Scientist: A phenylalanine on one target helix is surrounded by hydrophobic and polar binder side chains. The target is a phage protein: MARTSIELITGYTKAGKPQTKKYLAKPSLSLFDTIQGSKLSTRLTKAFRQPDFDELSQEQYEKLSETEQKEYQAKIEEYQEQVAQQFDVLDEVTTFVAEGFDNQFTSEELQKGIPAGPEGLNTLVTVLEKLIAGDVDDTKKFVNEQKK

The starting minibinder is: QDLPYISRKEVEKIVKKYLEENAPEEMKSDSGAARFRLFIVYNFFVNALHLIELRRFRRRQRRRRQ

This is the structural model for those sequences.
């Protein structure tokens, strides 16, 4: 596989069919970019760890005292804040990916251009991994073809 | 519309079944890269869906105070 690529939805026809565009990443990333990407990958892992939240059923909650119910609501708020941090990390990931594509699209255009659901998120993480790791064999093949 | 609250364990079962049926085949391999991607995707959907359920739970409790 040559340079890392991504296909984004850029609009829709009047009939509602998606229009797409394919972009190619920069030929190589700097050491700085590689370090930043690796830090983001670590932050993704930490942000997406399963939270330690002892969930109660409605029946269990109703048996709690008023004080205990307030404490449980505070735990829910803490959990909700933890989940919100995942969205912040994903915003940073989309910014990093956009920069890896020489800002041919913005973070917002990237987020809008990826389909919702597991396929889209898998695509985003796949592209992040490829940008960080690089593929020397694919790069050599691409360079050789350009010499022709 | 007072839909029943769905626990995190029930959300986990729903997401697991959904991913077994709909995840790209490359995510089902035993490679470290595939496991990392599956980890992120799985937890994203579980947490997002459970966050919605917790918001419903909190809204319902505020209504019952009146």
């Amino acid at each position: 596989m040559a340079r890392t690529s991504i296909e984004l939805i850029t609009g829709y026809t009047k009939a509602g069919k998606p229009q797409t565009k394919k972009y190619l990443a920069k030929p190589s990333l700097s050491l700085f970019d590689t370090i930043q990407g690796s830090k983001l990958s670590t932050r993704l892992t930490k942000a997406f760890r399963q939270p330690d939240f002892d969930e109660l059923s409605q029946e269990q909650y109703e048996k709690l005292s008023e004080t205990e119910q307030k404490e449980y609501q505070a735990k829910i708020e803490e959990y909700q804040e933890q989940v919100a941090q995942q969205f912040d990390v994903l915003d940073e990931v989309t910014t990093f990916v956009a920069e890896g594509f020489d800002n041919q699209f913005t973070s917002e255009e990237l987020q809008k251009g990826i389909p919702a659901g597991p396929e889209g998120l898998n695509t985003l993480v796949t592209v992040l991994e490829k940008l960080i790791a690089g593929d020397v064999d694919d790069t050599k093949k691409f360079v050789n073809e350009q010499k022709k | 519309q007072d839909l029943p609250y769905i626990s995190r364990k029930e959300v986990e079962k729903i997401v697991k079944k959904y991913l077994e049926e709909n995840a790209p085949e490359e995510m089902k391999s035993d490679s470290g890269a595939a496991r990392f991607r599956l980890f992120i995707v799985y937890n994203f959907f579980v947490n997002a869906l459970h966050l919605i359920e917790l918001r419903r739970f909190r809204r319902r409790q505020r209504r019952r105070r009146q």

How do its edits fare?

Colleague: Every structure and change in binding here is computed, with no measurement to confirm it. That phenylalanine is the target's Phe48, which meets the binder's second helix. Each mutant is compared with the working design, the best so far.

Scientist: Would you expect Tyr5Arg+Phe36Asp to weaken binding?

Colleague: Yes, far weaker binding is predicted, with no reliable pose. The binder's loop residue Tyr5 hydrogen-bonds to target Glu55, and its second-helix Phe36 rests on target Val125. Putting a charge against valine may be costly, though neither edit is isolated.

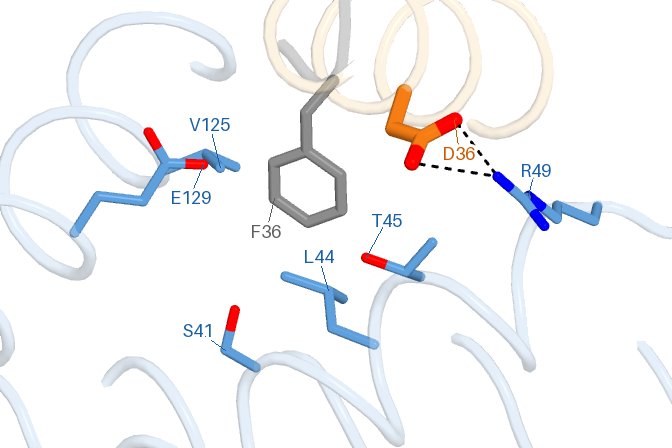
Phe36Asp near target Val125 and Glu129, with the old side chain gray, the new one orange and target residues blue. Each close-up shows one of several predicted models, with close polar atoms joined by dashes; some don't hold up in repeat predictions, and the text doesn't count them.

Scientist: Is binding impaired by Tyr5Asn+His50Asp?

Colleague: Severely, the prediction says, and the pose is uncertain. The binder's second-helix His50 lies against target Phe53 and Tyr79, hydrogen-bonding to Glu55 and Tyr79. Aspartate would lose the ring and might repel Glu55.

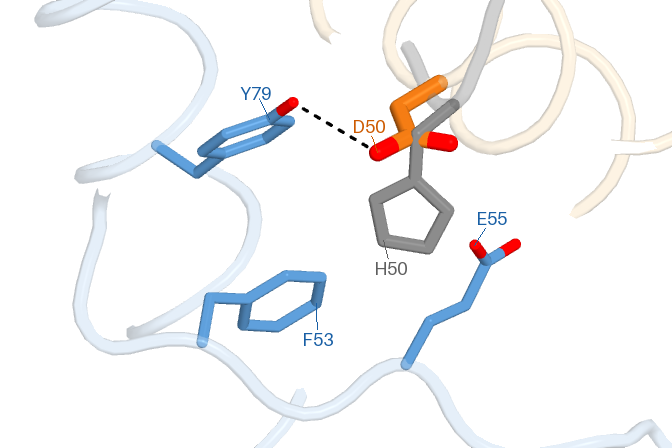
His50Asp with target Phe53, Glu55 and Tyr79.

Scientist: Does Ile40Met+Phe57Trp weaken or strengthen the association?

Colleague: Neither, as modelled. On the second helix, Met40 keeps isoleucine's contacts with target Leu44 and Phe48. Trp57 still covers target Tyr61, Tyr72 and Ile76, and trades packing on Gln58 for a hydrogen bond. Both sites seem to accept these hydrophobic substitutes, but the working design stays.

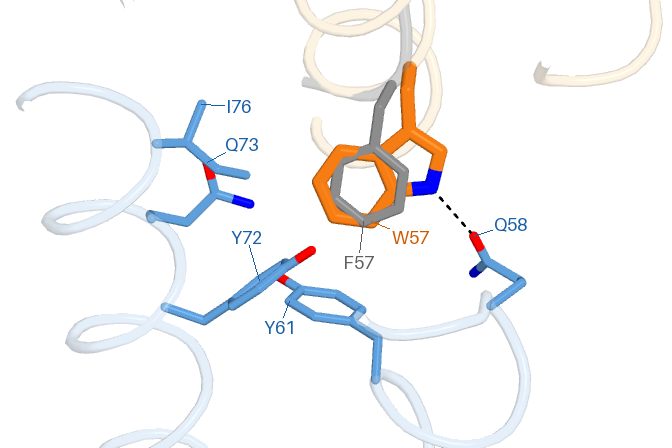
Phe57Trp with target Gln58, Tyr61, Tyr72 and Ile76.

Scientist: A labmate thinks Arg8Lys+Asn47Trp is predicted to bind more poorly. Is that true?

Colleague: The prediction agrees, by a wide margin, and offers no dependable pose. The binder's first-helix Arg8 contacts target Pro51, Glu55 and Tyr79. Its second-helix Asn47 touches target Val83 and hydrogen-bonds to Gln86, where tryptophan may be too bulky.

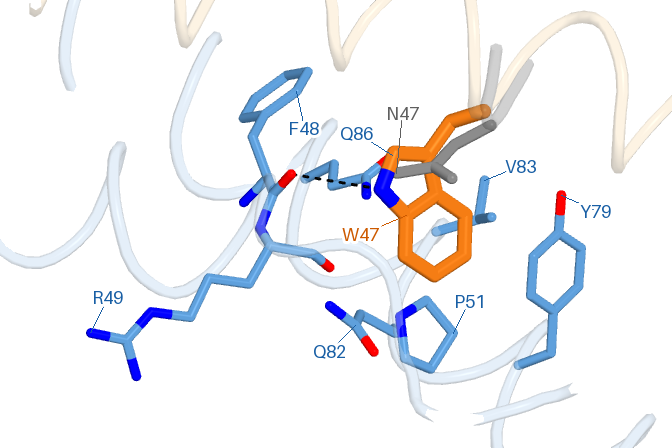
Asn47Trp with target Tyr79, Val83 and Gln86.

Scientist: Is Tyr5Ser+Arg37Lys an improvement or a regression?

Colleague: It is predicted to be on par, and isn't kept. Ser5 lets go of target Glu55. On the second helix, Lys37 retains target Val125 and Thr126 but loses arginine's Asn122 hydrogen bond and Glu129 salt bridge. Binder Pro24 and Glu26 gain packing on Asn122, perhaps compensating. Tyr5 looks dispensable, which points suspicion at its partner edits earlier.

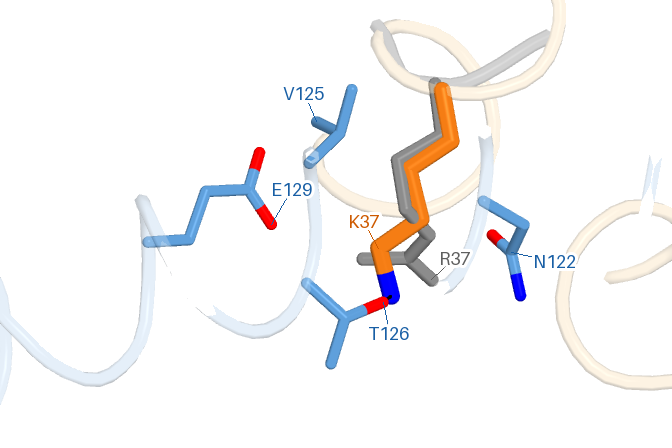
Arg37Lys with target Asn122, Val125, Thr126 and Glu129.

Scientist: Is weaker binding predicted for Val41Tyr+Phe44Trp?

Colleague: Yes, much weaker binding is predicted, with the placement unresolved. Midway along the second helix, Val41 meets target Pro118, Leu121 and Asn122, while Phe44 nestles among Phe48, Phe87, Leu90 and Leu121. Enlarging both probably overfills this hydrophobic patch.

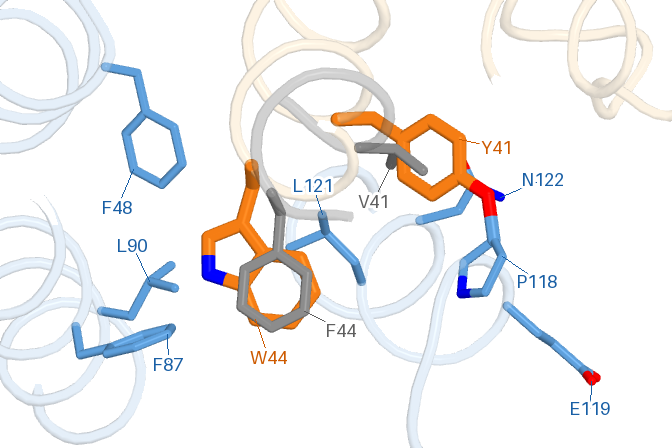
Val41Tyr+Phe44Trp with target Phe48, Phe87, Pro118 and Leu121.

Scientist: Does Leu19Phe+Phe39Trp impair binding?

Colleague: Yes, computed binding falls and the pose is doubtful. The binder's first-helix Leu19 touches target Pro118, and its second-helix Phe39 lies on Thr45 and Phe48. Either larger side chain might fit poorly.

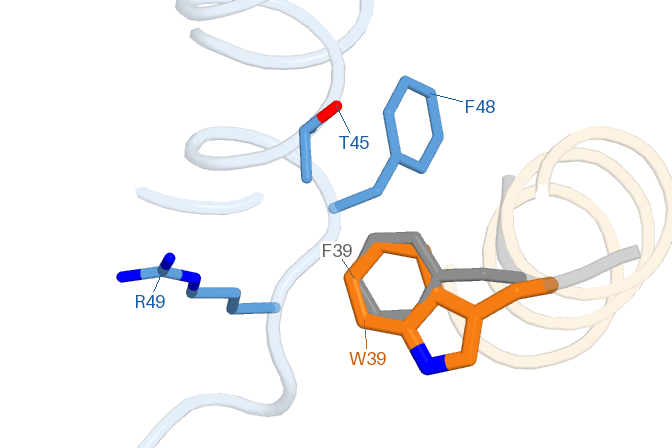
Phe39Trp with target Thr45, Phe48 and Arg49.

Scientist: Does Arg37Tyr+Ile40Leu strengthen the association or weaken it?

Colleague: It is predicted to weaken it greatly, leaving no trustworthy pose. Tyrosine lacks the positive charge that Arg37 and Lys37 offer near target Glu129. Leucine changes the shape presented to target Leu44 and Phe48. Since methionine is tolerated there, I suspect the tyrosine more.

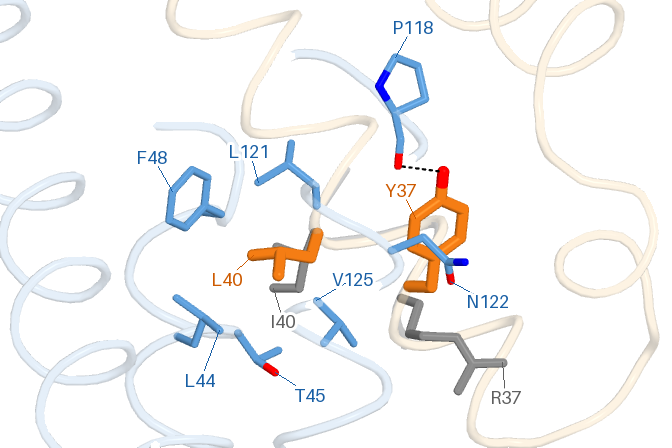
Arg37Tyr+Ile40Leu with target Leu44, Phe48, Asn122 and Val125.

Scientist: Is my labmate right that Phe57Val+Arg58Asp is expected to bind more poorly?

Colleague: Yes, according to the prediction, though it can't place the binder reliably. Late in the second helix, valine offers less surface to target Tyr61, Tyr72 and Ile76. Binder Arg58 hydrogen-bonds to target Gln73 and Gln80 and forms a salt bridge with Glu77, which aspartate would probably repel.

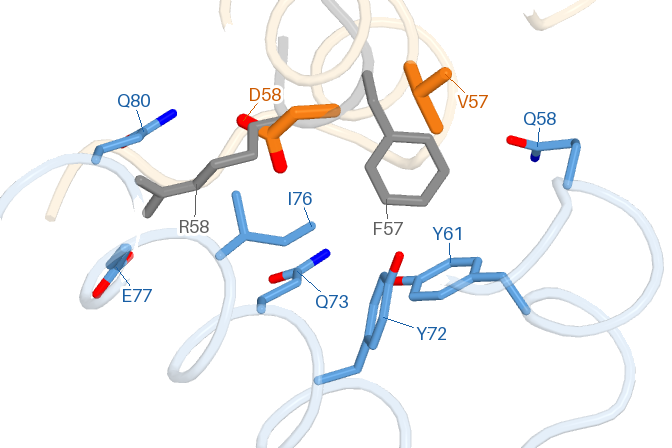
Phe57Val+Arg58Asp with target Tyr61, Tyr72, Ile76 and Glu77.

Scientist: Is Ser7Leu+Asn47Asp a step forward or back?

Colleague: A long step back in predicted binding, without a settled pose. The binder's loop residue Ser7 only grazes target Glu55. Aspartate keeps Asn47's size but swaps its hydrogen-bond donor for a charge beside target Val83 and Gln86, which seems the likelier problem.

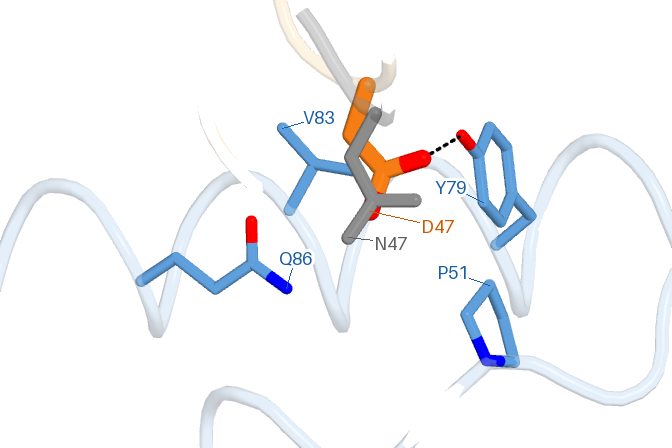
Asn47Asp with target Pro51, Tyr79, Val83 and Gln86.

Scientist: Would you expect Ser7Pro+His50Phe to bind less well?

Colleague: No, better binding is expected, and this becomes the working design. Pro7, like serine, hardly meets target Glu55. Phe50 gives up histidine's hydrogen bonds and packs against target Phe53, Glu55 and Tyr79, while binder Asn47 gains hydrogen bonding to Tyr79. A nonpolar ring may suit these aromatic neighbours, though proline could also help by stiffening the loop.

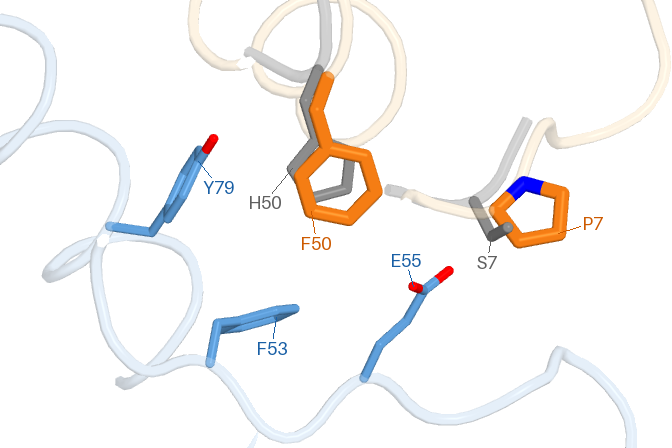
Ser7Pro+His50Phe with target Phe53, Glu55 and Tyr79.

Scientist: Is binding impaired by Tyr42His+Ala48Thr?

Colleague: No, predicted binding is enhanced, and both second-helix edits carry forward. His42 skims target Gln50 as tyrosine does, and Thr48 brushes target Gln86 and Phe87, where alanine has no steady contact. Binder Arg8 exchanges its Tyr79 hydrogen bond for bonds to the target backbone at Pro51 and Phe53. The edited residues' faint contacts don't explain the gain.

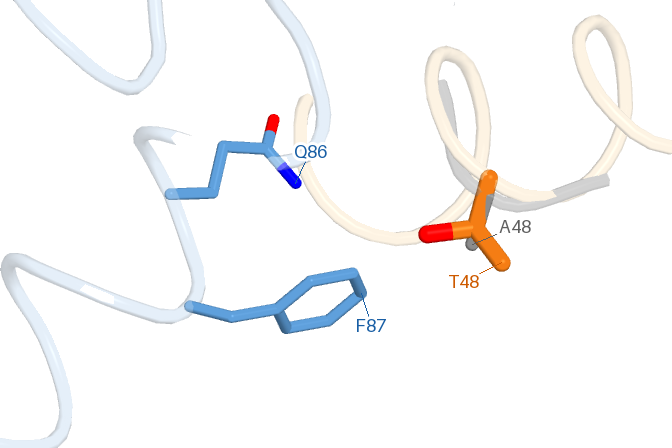
Ala48Thr with target Gln86 and Phe87.

Scientist: Does Tyr5Lys+Phe44Val weaken or strengthen the association?

Colleague: It weakens it sharply in the prediction, with no credible pose. Valine probably leaves a gap where binder Phe44 reaches target Phe48, Phe87 and Leu121. Lys5 may contribute, although that position tolerates serine.

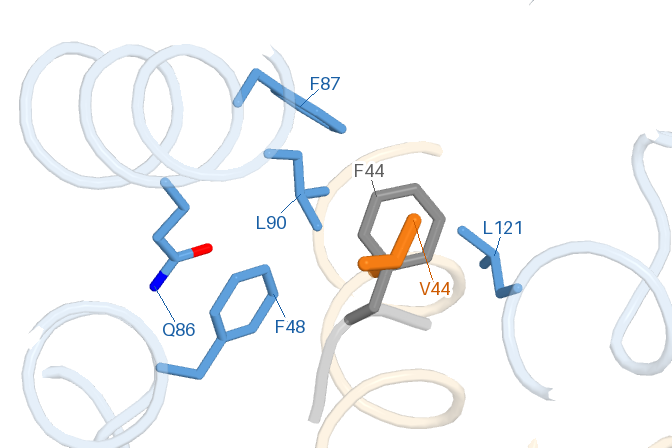
Phe44Val with target Phe48, Phe87 and Leu121.

Scientist: My labmate suspects Asn43Pro+Phe50Tyr is predicted to bind more poorly. Do you agree?

Colleague: Yes, predicted binding is far poorer and the pose unreliable. Binder Asn43 hydrogen-bonds to target Gln50 and the Phe48 backbone. Proline can't replicate that and may kink the second helix. Tyr50 adds a hydroxyl near target Phe53, Glu55 and Tyr79, with an effect I can't separate.

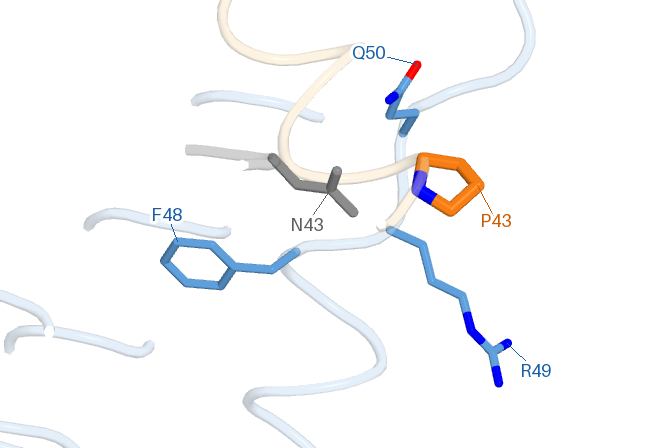
Asn43Pro, laid onto the earlier design's pose, with target Phe48, Arg49 and Gln50.

Scientist: Is Glu12Gln+Arg55Leu an improvement or a regression?

Colleague: A predicted improvement, making it the working design. On the first helix, Gln12 hydrogen-bonds to target Gln50, which glutamate only skims in the preceding design. On the second, Leu55 drops arginine's hydrogen bond to target Gln80 and lightly touches Ile76 and Gln80. Binder Val46 also gains packing on Gln50. A neutral amide may suit that glutamine, but either edit could be responsible.

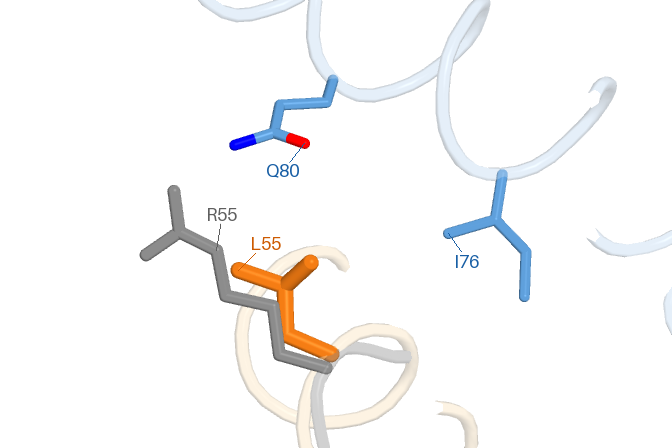
Arg55Leu with target Ile76 and Gln80.

Scientist: Is weaker binding predicted for Lys13Glu+Phe45Tyr?

Colleague: No, comparable binding is expected, so the working design stands. First-helix position 13 has no lasting target contact with either residue. Second-helix Tyr45 covers target Gly117 and Pro118 just as phenylalanine does, so the ring is probably what matters.

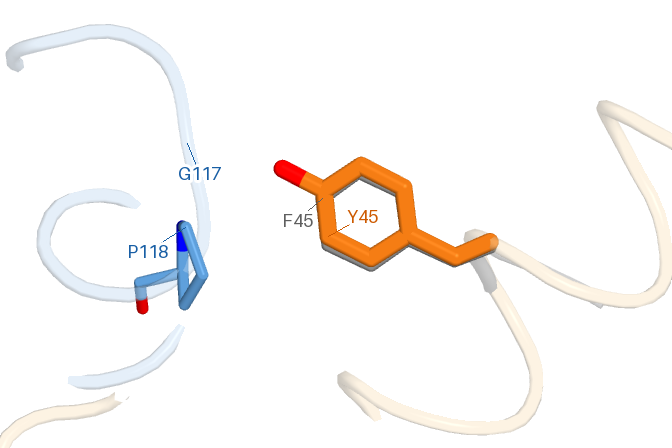
Phe45Tyr with target Gly117 and Pro118.

Scientist: Does Glu26Asp+Asn47Asp impair binding?

Colleague: Yes, heavily, as computed. The binder's loop residue Asp26 keeps glutamate's hydrogen bond to target Asn122. Asp47 still bonds to target Tyr79 and Gln86 and packs against Val83, but loses asparagine's Arg49 backbone bond and Gln50 contact. Both Asp47 mutants fare badly, suggesting this site wants a neutral amide, though neither isolates the edit.

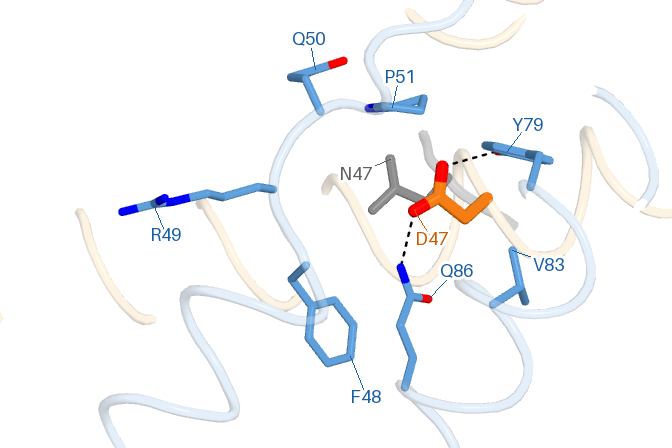
Asn47Asp with target Arg49, Gln50, Tyr79 and Gln86.

Scientist: Which design is best overall?

Colleague: The one carrying Ser7Pro+Glu12Gln+Tyr42His+Ala48Thr+His50Phe+Arg55Leu, predicted to bind far better than the start, with a confidently modelled interface: QDLPYIPRKEVQKIVKKYLEENAPEEMKSDSGAARFRLFIVHNFFVNTLFLIELLRFRRRQRRRRQ

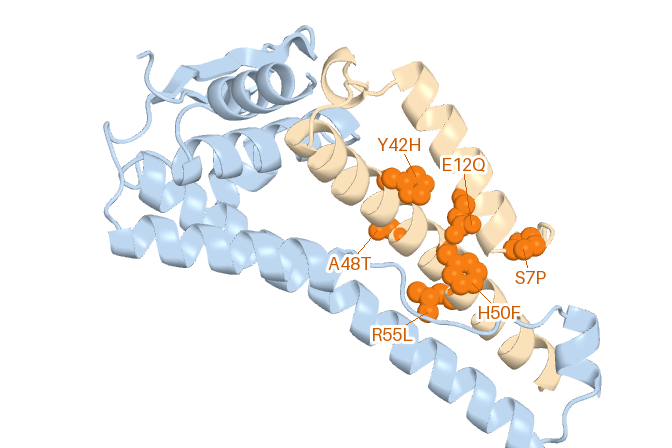
The final complex, with the target pale blue, the binder pale orange and side chains that differ from the start as orange spheres.

Scientist: So what does this target want?

Colleague: The predictions favor a long helix with closely fitted hydrophobic side chains. Binder Phe39, Ile40 and Phe44 surround target Phe48, with methionine acceptable at 40. Binder Phe36 covers target Val125, while Val41 and an aromatic at 45 meet Pro118. Farther along, binder Phe50 and Leu54 lie against target Phe53 and Tyr79, and a large aromatic at 57 meets Tyr61 and Tyr72.

They also favor neutral amides at binder positions 12, 43 and 47, around target Gln50 and its neighbouring backbone, and positive charges at 37 and 58, near target Glu129 and Glu77. With the caveat that every edit is paired, they argue against aspartate at binder positions 36, 47, 50 or 58, proline at 43, tryptophan at 39 or 47, shrinking Phe57, and resizing Val41 or Phe44.